Designing a minibinder for a YceI-like protein

The target is a lipid/polyisoprenoid-binding YceI-like domain-containing protein from Actinomycetes, possibly just one domain of it. Its site combines strands, loops and a helical stretch.

Target sequence: MTPGLTQRLLQSDTAVGSWTLDPARTTVRITHRTLWGMGTVKAAFADVRGGGELRSDHSVAGVITVGAASVDTRHVKRDAHLRGAKFLDVEKHPEIVMTVQSARTSGTALELTGEMAIKGVREPVTLTAEITELTASTLTAHVTGSVDRHRFGVSGNQMGMITGSATVDVDAVFTRV

Starting binder, 66 residues: DDDDDYFELKGKNLTYEDLREIARKLLKEKGFPDYTEDDVDTVVYYILPGDFSEDAADFLLELKNQ

In silico complex, binder last:
């Protein structure tokens, strides 16, 4: 059995150093249920940036920043609604920030622990990452998790129509600094 | 209305007004009989475009026909 890339990341010095997110190769997707559970809306954010560091003691730190106005559900009126004050309120809160404070192995994946800031509200979050590529110059991770928008005051639907929990799905590509 | 597009649901072409009527019935069904026209428009934004299961699509079409 060859060890997985996640295990090699944490057990060798190969990835030690600083990494910059490649916006052109990174995707950020959010999925949530709508219409009291009957429908699904998929959103992408095109404006993404960030970076991270893997230290010699194999601790991990990083920041990924998403431009909230870049939300795209492939429907212009819905996108305008989501940018409005009742939802993302992008005029006042232009950035969504995920700060990774630590990582530990969990089976074949990494459990990322940190803080997410949405609409000026900061909350602890846990996400799961799997390393899908690791070379001398490229580090790719698939990150998944669940986020409850009500924790951040994103409560702009009337009548509970949009469920609170959203699935986060990120394909992050980093290049060595 | 100014919206010439239709929404296809299980092979049925629904006009914008069809979707508003579905939205009104859905709001009543979910216990919000005092909805405003802004509430109706909000619900329509989440029907258009929508990803629905077969059962959900059947339910929405059934509401149209009530």
């Amino acid at each position: 059995m060859t060890p997985g890339l996640t295990q090699r990341l944490l057990q060798s010095d190969t990835a030690v150093g600083s990494w910059t997110l490649d916006p052109a190769r990174t995707t950020v997707r959010i999925t949530h249920r709508t219409l009291w559970g009957m429908g699904t809306v998929k959103a992408a954010f095109a404006d993404v940036r960030g970076g991270g560091e893997l230290r010699s003691d194999h601790s991990v730190a990083g920041v990924i920043t998403v431009g909230a106005a870049s939300v795209d559900t492939r429907h212009v009126k819905r996108d305008a609604h989501l940018r409005g004050a009742k939802f993302l309120d992008v005029e006042k809160h232009p950035e969504i920030v995920m700060t990774v404070q630590s990582a530990r192995t969990s089976g074949t994946a990494l459990e990322l622990t940190g803080e997410m800031a949405i609409k000026g509200v900061r909350e602890p979050v846990t996400l799961t990452a799997e390393i899908t590529e690791l070379t001398a110059s490229t580090l790719t991770a698939h990150v998944t998790g669940s986020v409850d928008r009500h924790r951040f005051g994103v409560s702009g639907n009337q009548m509970g129509m949009i469920t609170g929990s959203a699935t986060v799905d990120v394909d992050a590509v980093f290049t060595r600094v | 209305d100014d919206d010439d597009d239709y929404f296809e649901l299980k092979g049925k072409n629904l006009t914008y007004e069809d979707l508003r009527e579905i939205a009104r019935k859905l709001l009543k069904e979910k216990g919000f009989p005092d909805y405003t026209e802004d509430d109706v428009d909000t619900v329509v934004y989440y029907i258009l475009p929508g990803d629905f299961s077969e059962d959900a699509a059947d339910f929405l079409l059934e509401l149209k026909n009530q």

Every structure and binding effect described here is computed, and none is measured. Each trial alters the baseline, the best binder so far. Swapped positions always belong to the binder, and the residues they touch belong to the target.

1. Binder position 39, in helix 2, changes from D to Q, and loop position 50 from G to S. D39 rests against target M159, while G50 has no stable partner. Computed binding goes up, and both swaps enter the baseline. Q39 keeps M159, and S50 hydrogen-bonds to target T34 and touches G39. That bond plausibly helps, though the swaps share the credit.

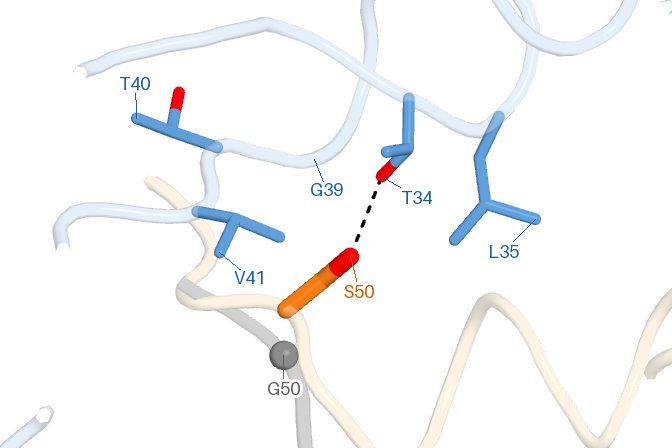
G to S at position 50 near target T34 and G39, with the old binder overlaid on the new pose (old side chain gray, new orange, target blue). These views use one predicted model apiece and draw its polar contacts as dashes; the discussion ignores those that don't recur across predictions.

2. Helix 1 takes L to V at position 27, where leucine contacts target M159. Predicted affinity decreases sharply. Valine still reaches M159, but binder S50 loses its bond to target T34. The shorter side chain may seat the binder differently.

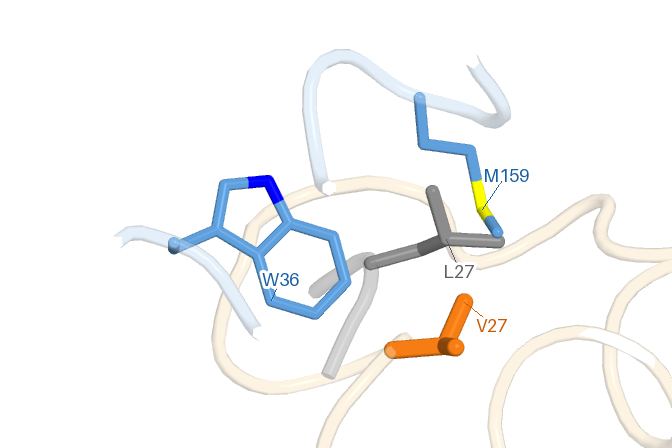
L to V at position 27, with target W36 and M159.

3. The swap is F to L at loop position 52, whose ring lies against target L35, M38 and G39. Predicted binding is reduced. Leucine only grazes those residues, and binder S50's bond to target T34 disappears; either loss could matter.

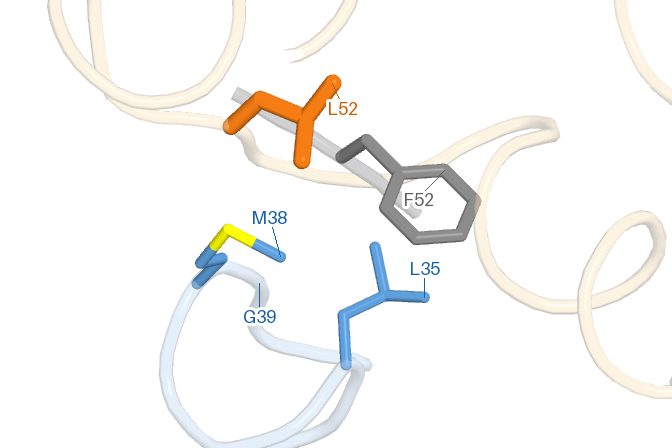
F to L at position 52, beside target L35, M38 and G39.

4. This trial combines L to T at position 26 with K to E at position 30, in helix 1. L26 touches target M38, and K30 touches target W36. Computed binding goes down steeply. No reliable pose emerges, so contacts cannot explain the result.

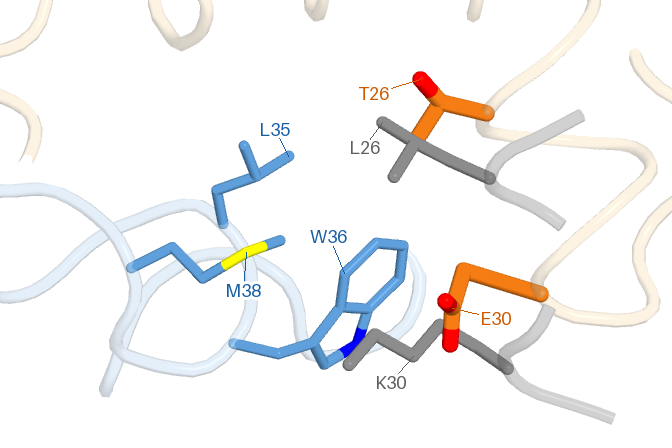
L to T at position 26 and K to E at 30, with target L35, W36 and M38.

5. L to Q at position 27 accompanies P to K at position 49, in helix 2. The leucine meets target M159, and the proline meets target V41, L82 and F87. The pair is computed to be unfavorable. Q27 retains M159, but K49 merely brushes target T40, V41 and R78. A charge probably suits the proline's nonpolar patch poorly, although Q27 may contribute.

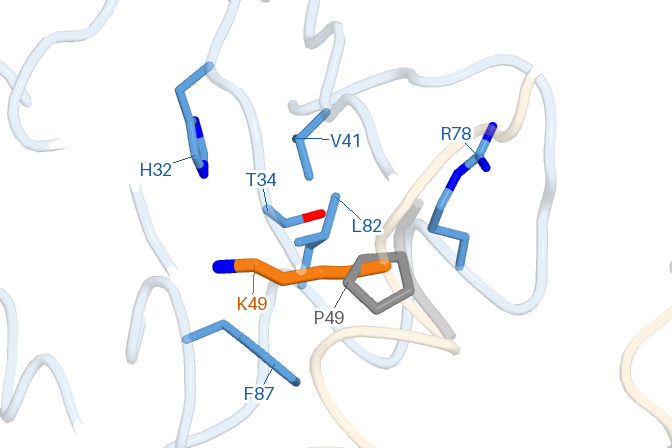
P to K at position 49, near target V41, R78, L82 and F87.

6. P to I at position 49 is paired with F to L at position 52. P49 sits on target V41, L82 and F87, and F52 on target L35, M38 and G39. Predicted affinity increases, and both swaps are carried forward. I49 keeps proline's partners and adds target R78 and H81, while L52 makes only glancing contact. Binder D5 also gains a salt bridge to target K77. Since L52 alone was unfavorable, isoleucine's fuller packing probably drives the gain.

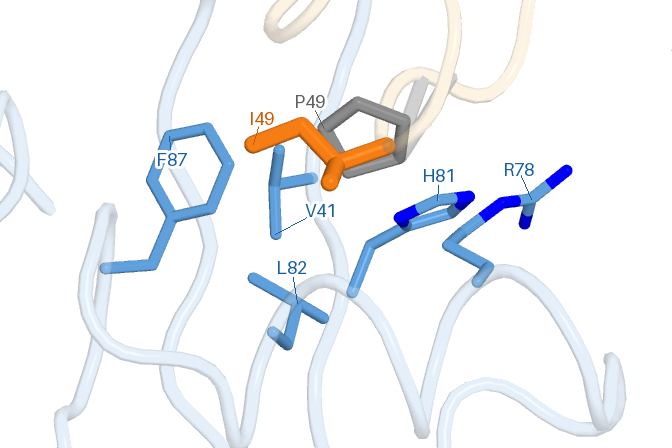
P to I at position 49, among target V41, R78, H81, L82 and F87.

7. The swaps are K to E at position 30 and L to Q at position 52. K30 leans on target W36, and L52 skims target L35, M38 and G39. Predicted binding is reduced. E30 still touches W36, Q52 skims L35 and M38, and binder D5's salt bridge is lost. Lysine may suit the aromatic ring better than glutamate does, but neither swap is isolated.

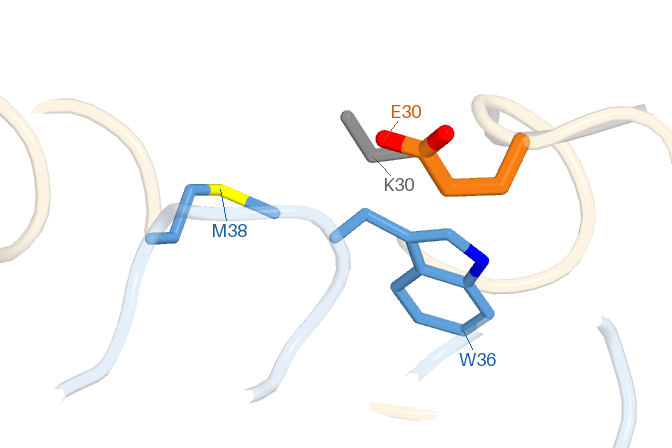
K to E at position 30, with target W36 and M38.

8. S to G at position 50 comes with A to S at position 56, in helix 3. S50 bonds to target T34 and touches G39; A56 contacts target M38. Computed binding goes down. S56 adds a hydrogen bond to M38's backbone, but glycine cannot keep the T34 bond. Together with trial 1, this suggests serine is useful at 50.

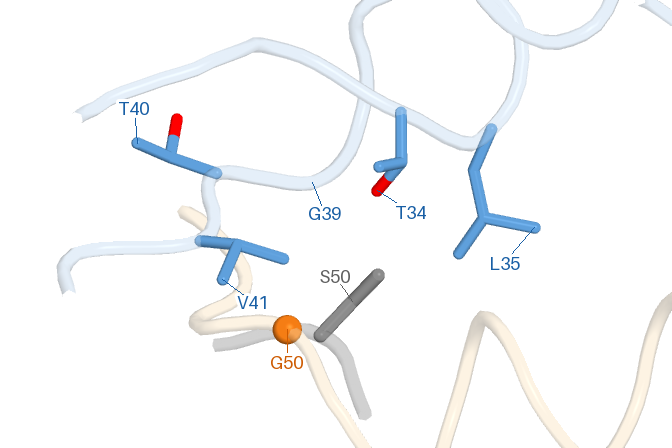
S to G at position 50, near target T34, G39 and T40.

9. I to F at position 49 replaces a side chain nestled among target V41, R78, H81, L82 and F87. The swap is predicted to diminish binding. F49 lies instead against target H75 and R78, and binder Y45 loses target K86 and F87. The ring seems too bulky for isoleucine's niche.

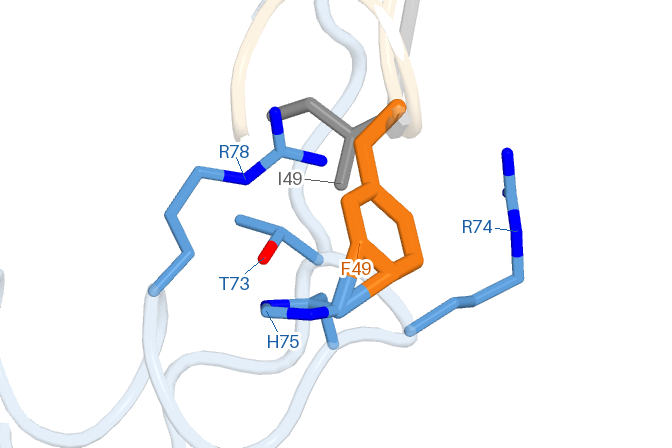
I to F at position 49, near target H75 and R78, with the old binder overlaid on the new pose.

10. This trial makes I to L at position 47, which contacts target L35, and S to M at position 50, which contacts target T34 and G39. Predicted affinity falls a long way. L47 keeps L35. M50 spreads across target T34, L35, G39, T40 and V41 but lacks the hydrogen bond, and binder Y46 loses target I162. Crowding is a possible cause, though the swaps cannot be separated.

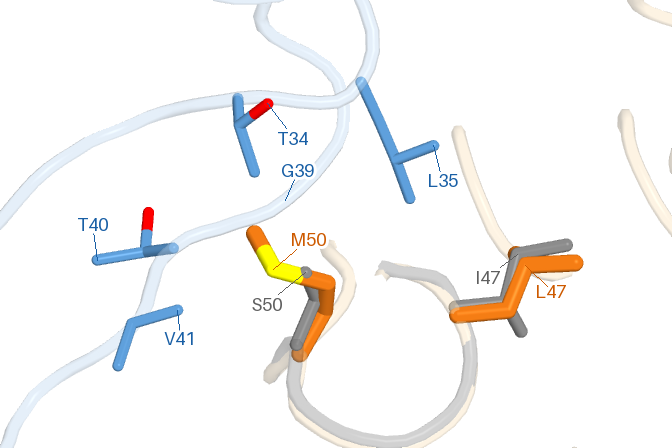
S to M at position 50 and I to L at 47, with target T34, L35 and G39 to V41.

11. Helix 3 receives L to F at position 60, where leucine scarcely reaches target M38. Predicted binding is improved, and F60 joins the baseline. The ring settles against target L35 and M38, probably covering more nonpolar surface. The gain comes despite the loss of binder D5's salt bridge and some contact with target W36.

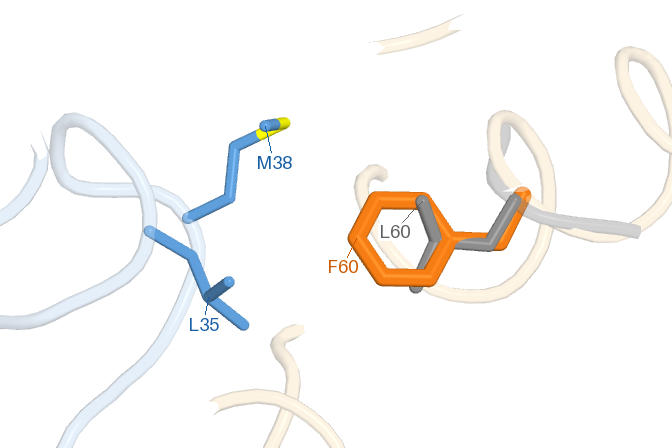
L to F at position 60, beside target L35 and M38.

12. L to I at position 48 goes with F to Y at position 60. L48 touches target H81, and F60 touches target L35 and M38. The combination is computed to be unfavorable. Both residues keep their partners, leaving the cause unclear. Tyrosine's hydroxyl may be awkward on a nonpolar surface, or isoleucine's branching may strain helix 2.

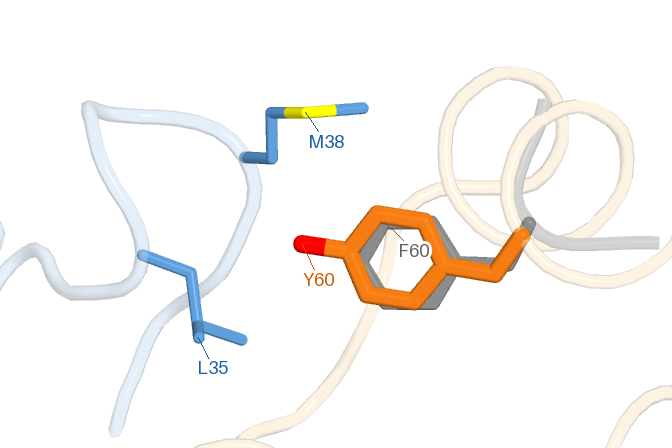
F to Y at position 60, beside target L35 and M38.

13. The swaps are I to S at position 49 and A to F at position 56. I49 contacts target V41, H81, L82 and F87, with a backbone bond to R78; A56 contacts target M38. Computed binding drops heavily. S49 bonds to R78 and touches target H75 but abandons the nonpolar patch, and binder Y45 and Y46 lose target F87. That lost packing is a likely cause, though F56, still on M38, may add strain.

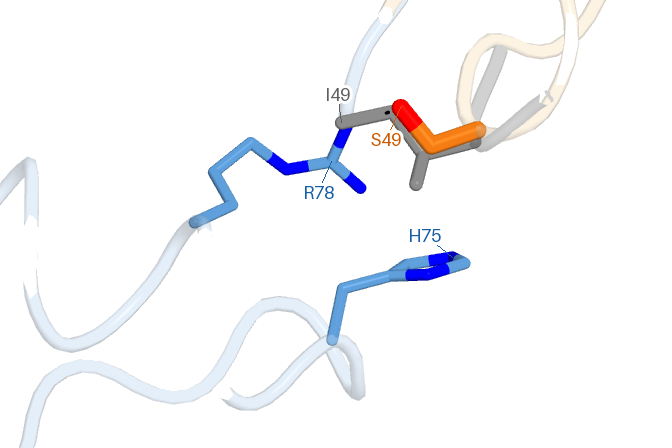
I to S at position 49, near target H75 and R78, with the old binder overlaid on the new pose.

14. L to F at position 26 is combined with F to N at loop position 32. L26 grazes target W36 and M38, while F32 rests on target M159. Predicted binding is greatly reduced. F26 engages target L35, W36 and M38, but N32 hardly meets W36 or M159. Losing nonpolar contact at 32 could be responsible, as could crowding at 26.

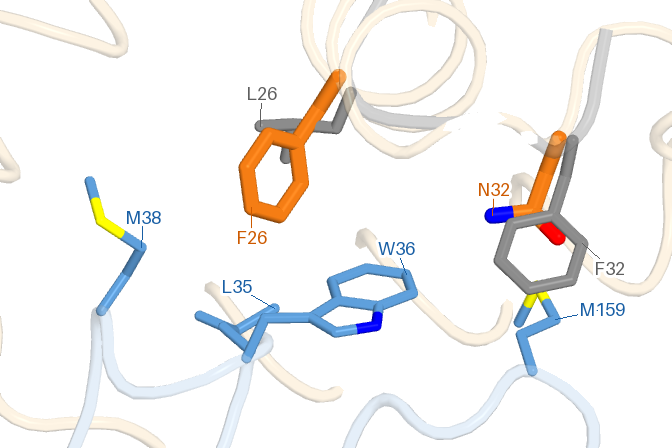
L to F at position 26 and F to N at 32, with target L35, W36, M38 and M159.

15. This trial brings F to L at position 32, next to target M159, and A to N at position 56, next to target M38. Predicted binding is essentially unchanged, so the baseline stays. L32 preserves its contact, and N56 touches M38 and bonds to its backbone. Position 32 may need only a nonpolar side chain, unless the effects cancel.

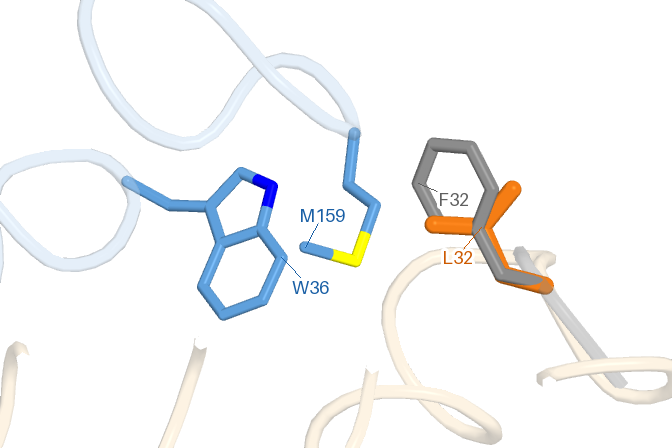
F to L at position 32, with target W36 and M159.

16. L to V at position 52 accompanies F to V at position 59. L52 brushes target L35, M38 and G39, and F59 lies on target M38. Predicted affinity holds about level, and neither swap is kept. V52 remains marginal and V59 has no lasting contact, while binder Q39 gains a hydrogen bond to target N157 and binder L26 and V43 meet target W36. These gains may offset the missing ring.

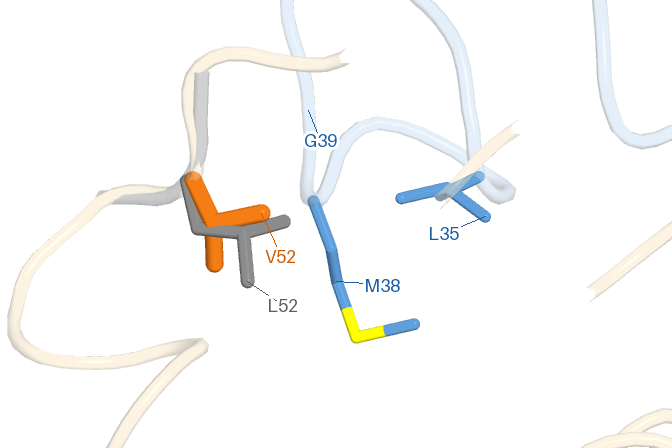
L to V at position 52, near target L35, M38 and G39.

The best design comes from trial 11 and carries Q39, I49, S50, L52 and F60. Its modelled interface is confident, and its predicted binding is far better than the starting binder's.

Final binder: DDDDDYFELKGKNLTYEDLREIARKLLKEKGFPDYTEDQVDTVVYYILISDLSEDAADFFLELKNQ

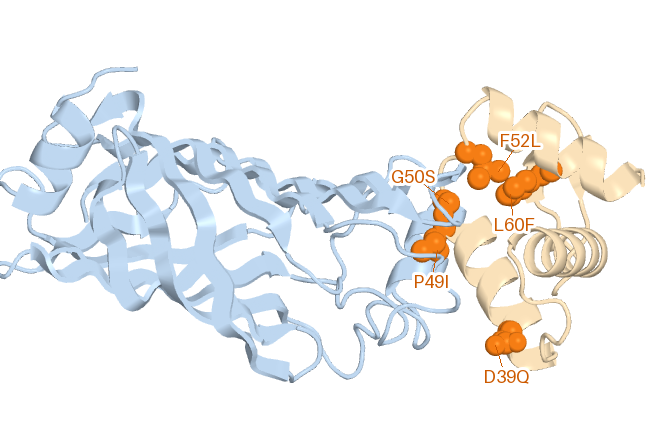
The final complex, with the target pale blue, the binder pale orange and side chains that differ from the start as orange spheres.

The predictions favor a largely nonpolar interface built around helix 2. Binder position 49 does best with isoleucine, a medium-sized aliphatic side chain against target V41, H81, L82 and F87. Position 50 favors a small serine bonding to target T34, and position 60 a phenylalanine over target L35 and M38. Around target W36 and M159, the predictions support keeping L27, K30 and a nonpolar residue at 32. Binder Y45 and Y46 also pack against the target, and D51 forms a backbone bond with target T40, but none of these three is varied.

The clearest things to avoid are valine at 27 and phenylalanine at 49. Paired swaps also caution against polar residues at 49, glycine or methionine at 50, glutamate at 30, asparagine at 32 and tyrosine at 60. Added contacts alone do not ensure better predicted binding, which seems to depend on how well each side chain fits.